Q: We have a target, the DnaA N-terminal domain-containing protein from Paracoccaceae, and a 92-residue minibinder.

Target: MQSVKPVGVQAASRKYDLLSALAAHGLAGDRATQTRTLRLMALITTRYNWQRDELCVGQREIARLWSCDERTVKREMARLRAAGWLVQKTRGSRGRISTYRLDTLQIAEDTRPCWPLIGEDFVARLGGRPPEPDPAGKVVPLRPAVSLPEEAEGVWGRARAILSEEQPAIFRAWLARLTEVESGQGTLVLSAPSAFCQSYIATHLIQALTAAVRRADPSLARVEVIH

Starting binder: NELLEELIKAMEEFKKASKEGDKKGALDALDEFVDALVDLVEEYEDEPEQLRIIFNQLYPEIFKILAGVKGLEEVAEEADTFNQIAERLENQ

Where is the site?

A: It spans two stretches of the target. One, roughly R71 to R91, is rich in positive charge. The other, A169 to H204, includes the aromatic W174, F196 and Y200. All structures and outcomes here are computed predictions, not laboratory measurements. Each candidate is compared with the parent sequence, the best binder so far.

Q: What do A79L and E87N, in the binder's helix 4, do?

A: The modelled interaction gets weaker, so the starting sequence remains the parent. Neither version has a reliable predicted placement, leaving no contacts to explain the difference.

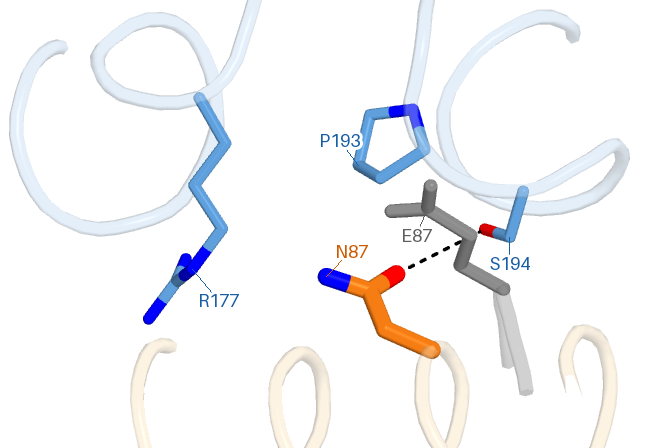
E87N near target R177, P193 and S194, with the old side chain gray, the new one orange and target residues blue. These views use one predicted model apiece and draw its polar contacts as dashes; a bond that most other predictions lack is treated as absent in the text.

Q: And E32D with D39N, in helix 2?

A: They strengthen the modelled interaction and enter the parent sequence. The binder now has a defined position: D32 forms salt bridges with target R71 and K74, and N39 hydrogen-bonds to target R81. Both suit a basic surface, but their contributions cannot be separated.

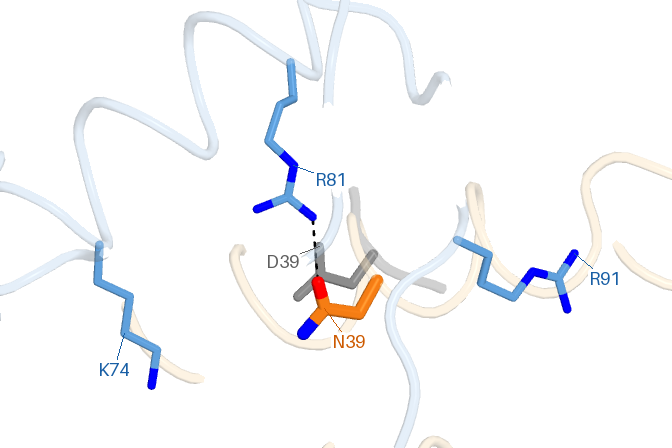
D39N near target K74, R81 and R91.

Q: What about D31F in helix 2 and A67Q in helix 3?

A: The modelled interaction becomes much weaker, and the placement turns uncertain. In the parent, D31 lies against target R75 and pairs with R79, while A67 touches target H204. Phenylalanine cannot make that salt bridge, a plausible cause, although A67Q may contribute.

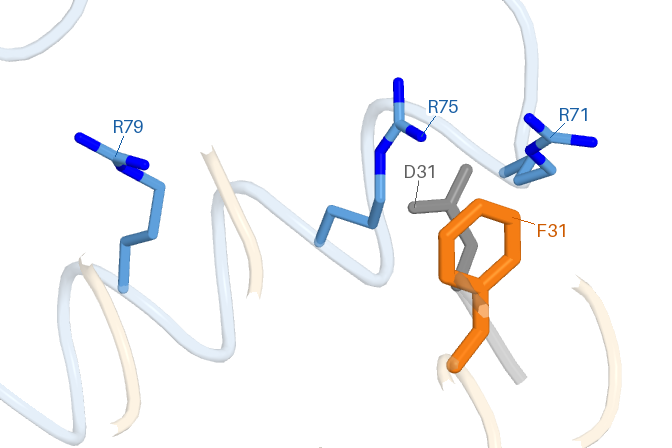
D31F near target R71, R75 and R79.

Q: Suppose V38L and N39D in helix 2 join Q84I and A86G in helix 4?

A: The modelled interaction weakens sharply, with no dependable placement. In the parent, V38 and N39 meet target R81, Q84 only grazes the target, and A86 rests on target F196. Glycine removes that methyl group and tends to destabilize helices, but any of the four could be responsible.

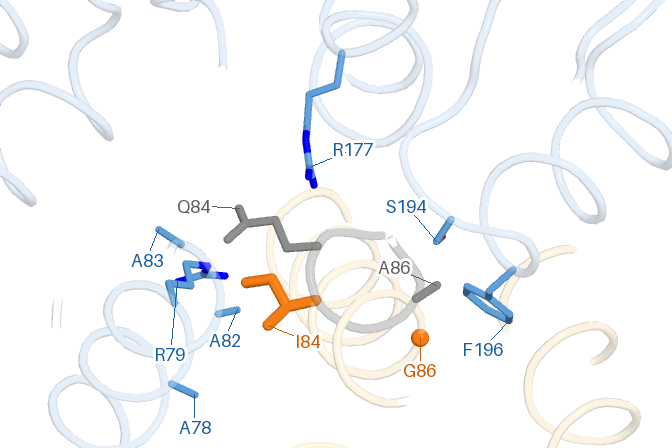
Q84I and A86G near target R79, A82, R177 and F196.

Q: How does V38L fare with Y59Q, in helix 3?

A: The modelled interaction gets stronger, and both are carried forward. Valine touched only target R81, whereas the longer leucine also reaches A78 and A82, which may help. Q59 keeps tyrosine's contact with target F196, and binder F55 joins it there. Binder D31 gains a salt bridge to target R71 as D32 loses one.

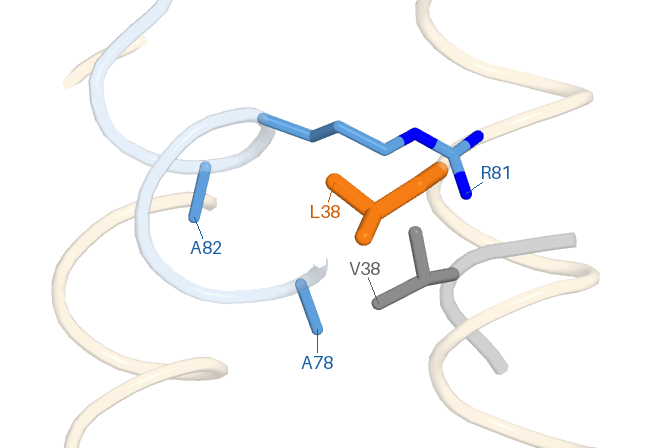
V38L beside target A78, R81 and A82.

Q: What follows from A67H in helix 3 and F82M in helix 4?

A: A stronger modelled interaction, making this the parent sequence. Histidine keeps alanine's contact with target H204 and adds a hydrogen bond, while methionine takes over phenylalanine's place against target F196. The new bond may help, although binder D80 loses a salt bridge to target R177.

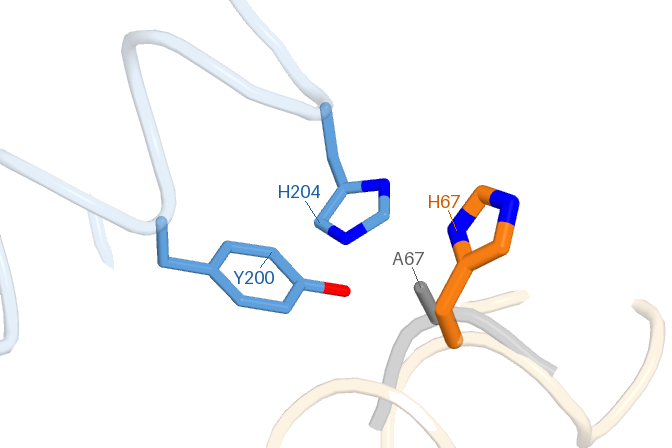
A67H near target Y200 and H204.

Q: And L27E in helix 2 with F63L in helix 3?

A: The modelled interaction is far weaker. L27 brushed target R71, and glutamate finds no lasting partner. F63 lay against target F196, S199 and Y200, but leucine misses S199. The broad ring probably fills this surface better, though L27E could also hurt.

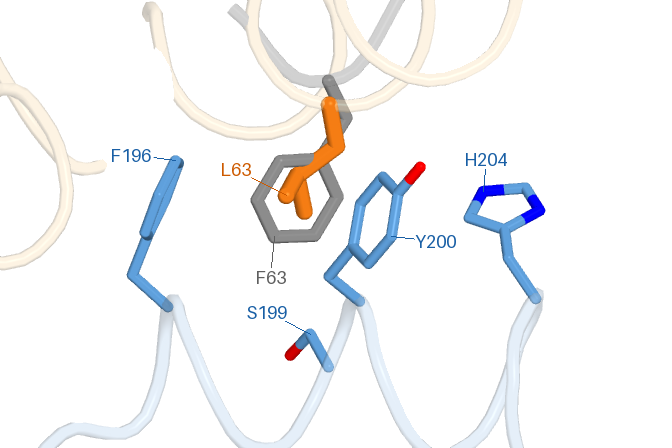
F63L near target F196, S199 and Y200.

Q: What about K24R in helix 2, I62L in helix 3, and L72P and Q84I in helix 4?

A: Together they make the modelled interaction stronger, and all four are kept. R24 loses lysine's faint contact with target R71, while L62 and P72 retain contacts with target F196 and I170 respectively. Position 84 moves from target A82 and A83 to R79 and A82. Elsewhere, binder D35 and D80 gain salt bridges to target K74 and R177. No single change can take the credit.

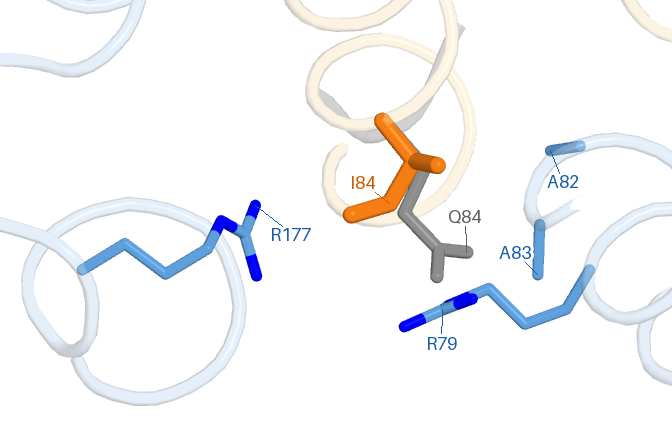
Q84I near target R79, A82, A83 and R177.

Q: What happens with A76I and N83A, both in helix 4?

A: The modelled interaction weakens greatly, and the placement becomes unreliable. N83 hydrogen-bonded to the backbone of target A173 while nestling against W174 and F196, and alanine's side chain cannot make that bond. Isoleucine may also crowd the spot where A76 met target A169.

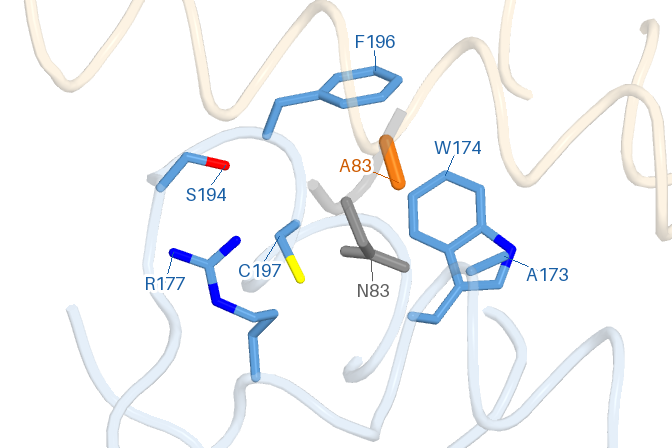
N83A near target A173, W174 and F196.

Q: And L66V in helix 3 with A76R?

A: This candidate's modelled interaction is much weaker. Valine keeps leucine's contact with target W174 and adds Y200. Arginine still touches target A169, but brings positive charge close to R172. Repulsion is plausible, and since isoleucine also accompanied a loss, position 76 may simply lack room.

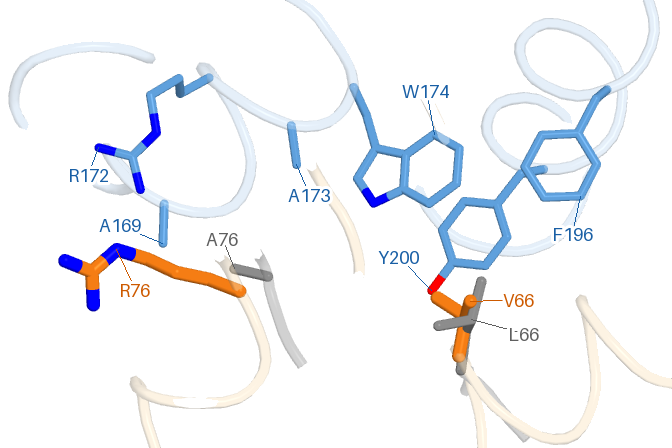
L66V and A76R near target A169, R172, W174 and Y200.

Q: What do E74Q and E77R do in helix 4?

A: They leave the modelled interaction far weaker. Position 74 loses a backbone hydrogen bond to target R71, and position 77 trades a salt bridge with target R75 for like charges side by side. Binder D32 and D35 also let go of target K74. This basic patch probably favors acidic partners.

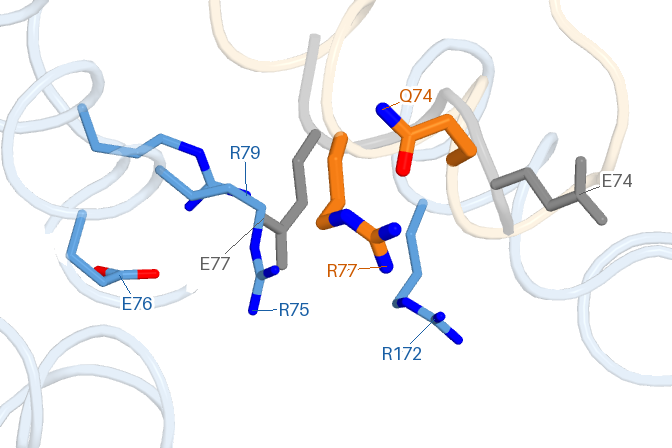
E77R and E74Q near target R75, E76, R79 and R172.

Q: How about L3S in helix 1, N39Q, P72K and N83W?

A: The modelled interaction gets much weaker, without a trustworthy placement. In the parent, L3 skims target R91, N39 bonds to target R81 and P72 touches target I170. Tryptophan may be too large for N83's niche by target W174 and F196, but four changes obscure the cause.

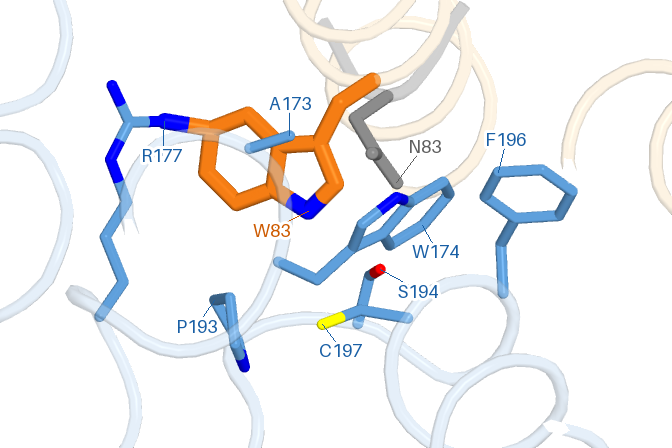
N83W near target A173, W174 and F196.

Q: And E2W in helix 1 with A86S?

A: The modelled interaction weakens. E2 scarcely reached target R91, and tryptophan makes no consistent contact. Serine stays against target F196 and adds a hydrogen bond to S194, while binder D35 loses target K74. An extra hydrogen bond does not guarantee a predicted gain.

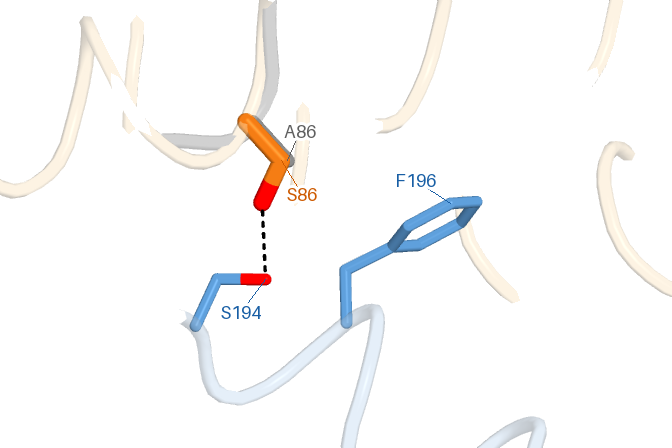
A86S beside target S194 and F196.

Q: What comes of L38I, N39Y, I84E and E87Y?

A: A far weaker modelled interaction. I38 no longer reaches target A82, and Y39 touches target R81, Q88 and R91 without asparagine's hydrogen bond. Y87 loses the salt bridge to target R177. E84 picks it up, but gives up isoleucine's packing on target R79 and A82. These losses may add up.

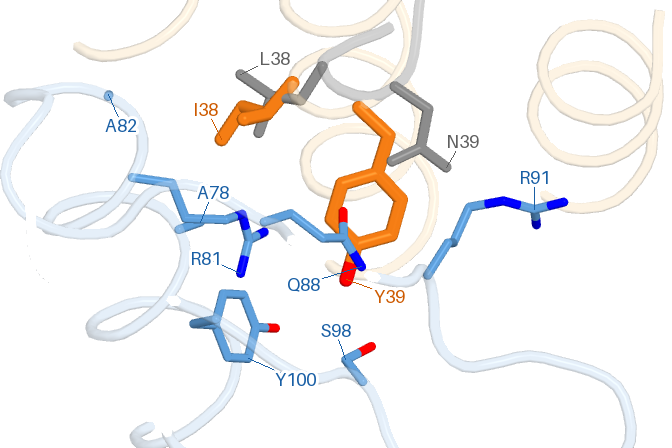
N39Y and L38I near target A78, R81, A82, Q88 and R91.

Q: What if N39D is paired with D80E, in helix 4?

A: The modelled interaction weakens considerably. D39 exchanges the hydrogen bond to target R81 for a salt bridge to K74. E80 keeps target R79 and gains R36 and R172, but loses R177 and A173. Helix 2's contacts also move toward target R71, suggesting that geometry matters alongside charge.

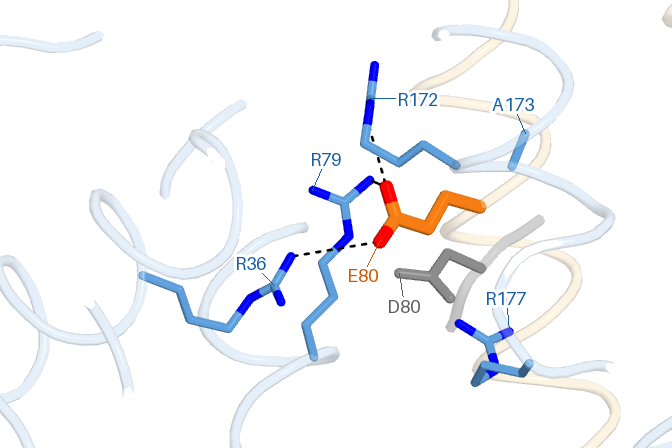
D80E near target R36, R79, R172 and R177.

Q: And D31Y with I84L?

A: The modelled interaction is much weaker. Tyrosine lies against target R71, K74 and R75, but loses aspartate's salt bridge to R71. Leucine keeps isoleucine's contacts and adds target A83. Taken with D31F, this suggests position 31 prefers an acid, though neither change appears alone.

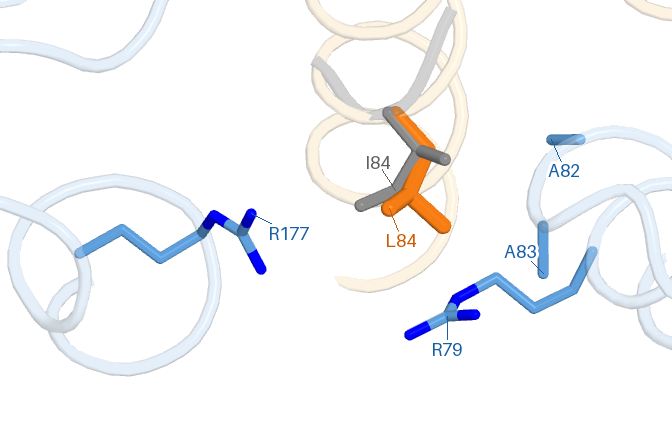
I84L near target R79, A82 and A83.

Q: What about L66F and H67N, in helix 3?

A: They weaken the modelled interaction greatly. Phenylalanine extends leucine's contact with target W174 to F196 and Y200, and asparagine preserves the hydrogen bond to target H204. However, the binder shifts, and its N39 loses the bond to target R81. The larger ring may be displacing it.

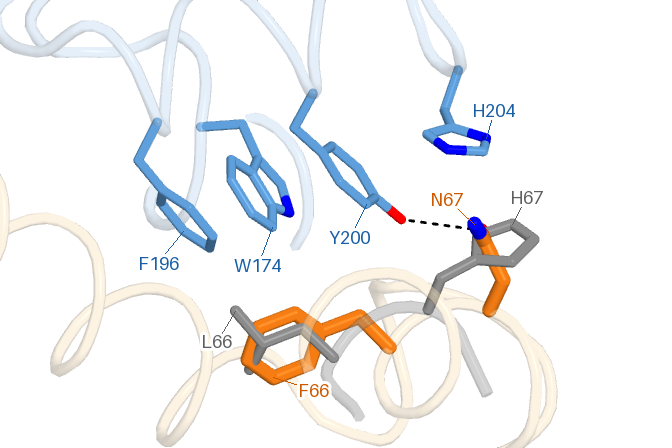
L66F and H67N near target W174, F196, Y200 and H204.

Q: Which candidate is best overall?

A: The one completed by K24R, I62L, L72P and Q84I, which also carries E32D, D39N, V38L, Y59Q, A67H and F82M. Its modelled interaction is far stronger than the starting binder's, and its interface is confidently predicted.

Final binder: NELLEELIKAMEEFKKASKEGDKRGALDALDDFVDALLNLVEEYEDEPEQLRIIFNQLQPELFKILHGVKGPEEVAEEADTMNIIAERLENQ

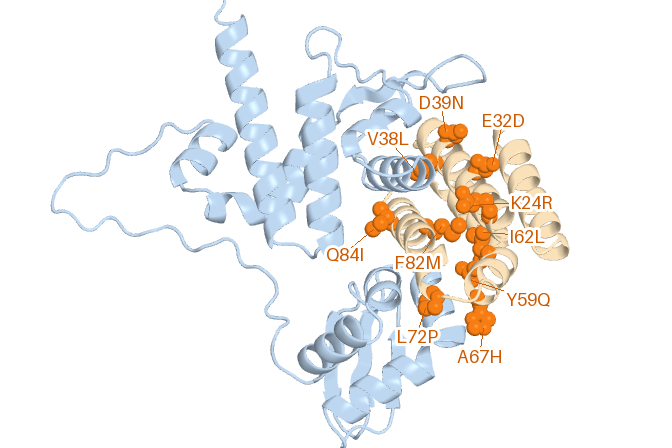
The whole final complex, with the target pale blue, the binder pale orange and side chains that differ from the start as orange spheres.

Q: What does this target want from a binder?

A: The predictions favor acids facing its positive charges: binder D31, D32, D35, E77 and E78 toward target R71, K74 and R75, and binder D80 and E87 toward target R177. Beside target R81, they favor leucine at binder position 38 and a hydrogen-bonding asparagine at 39.

The target's aromatic patch suits closely fitting, mostly nonpolar side chains: binder F55, L62, F63, M82 and A86 around target F196, and binder L66 on target W174. Binder N83 adds a hydrogen bond to the target's backbone, and binder H67 one to target H204.

The predictions argue against aromatics at binder position 31, bulk at 76, positive charge at 77, and much smaller or larger residues at 83. Because every candidate combines changes, these individual preferences remain inferences.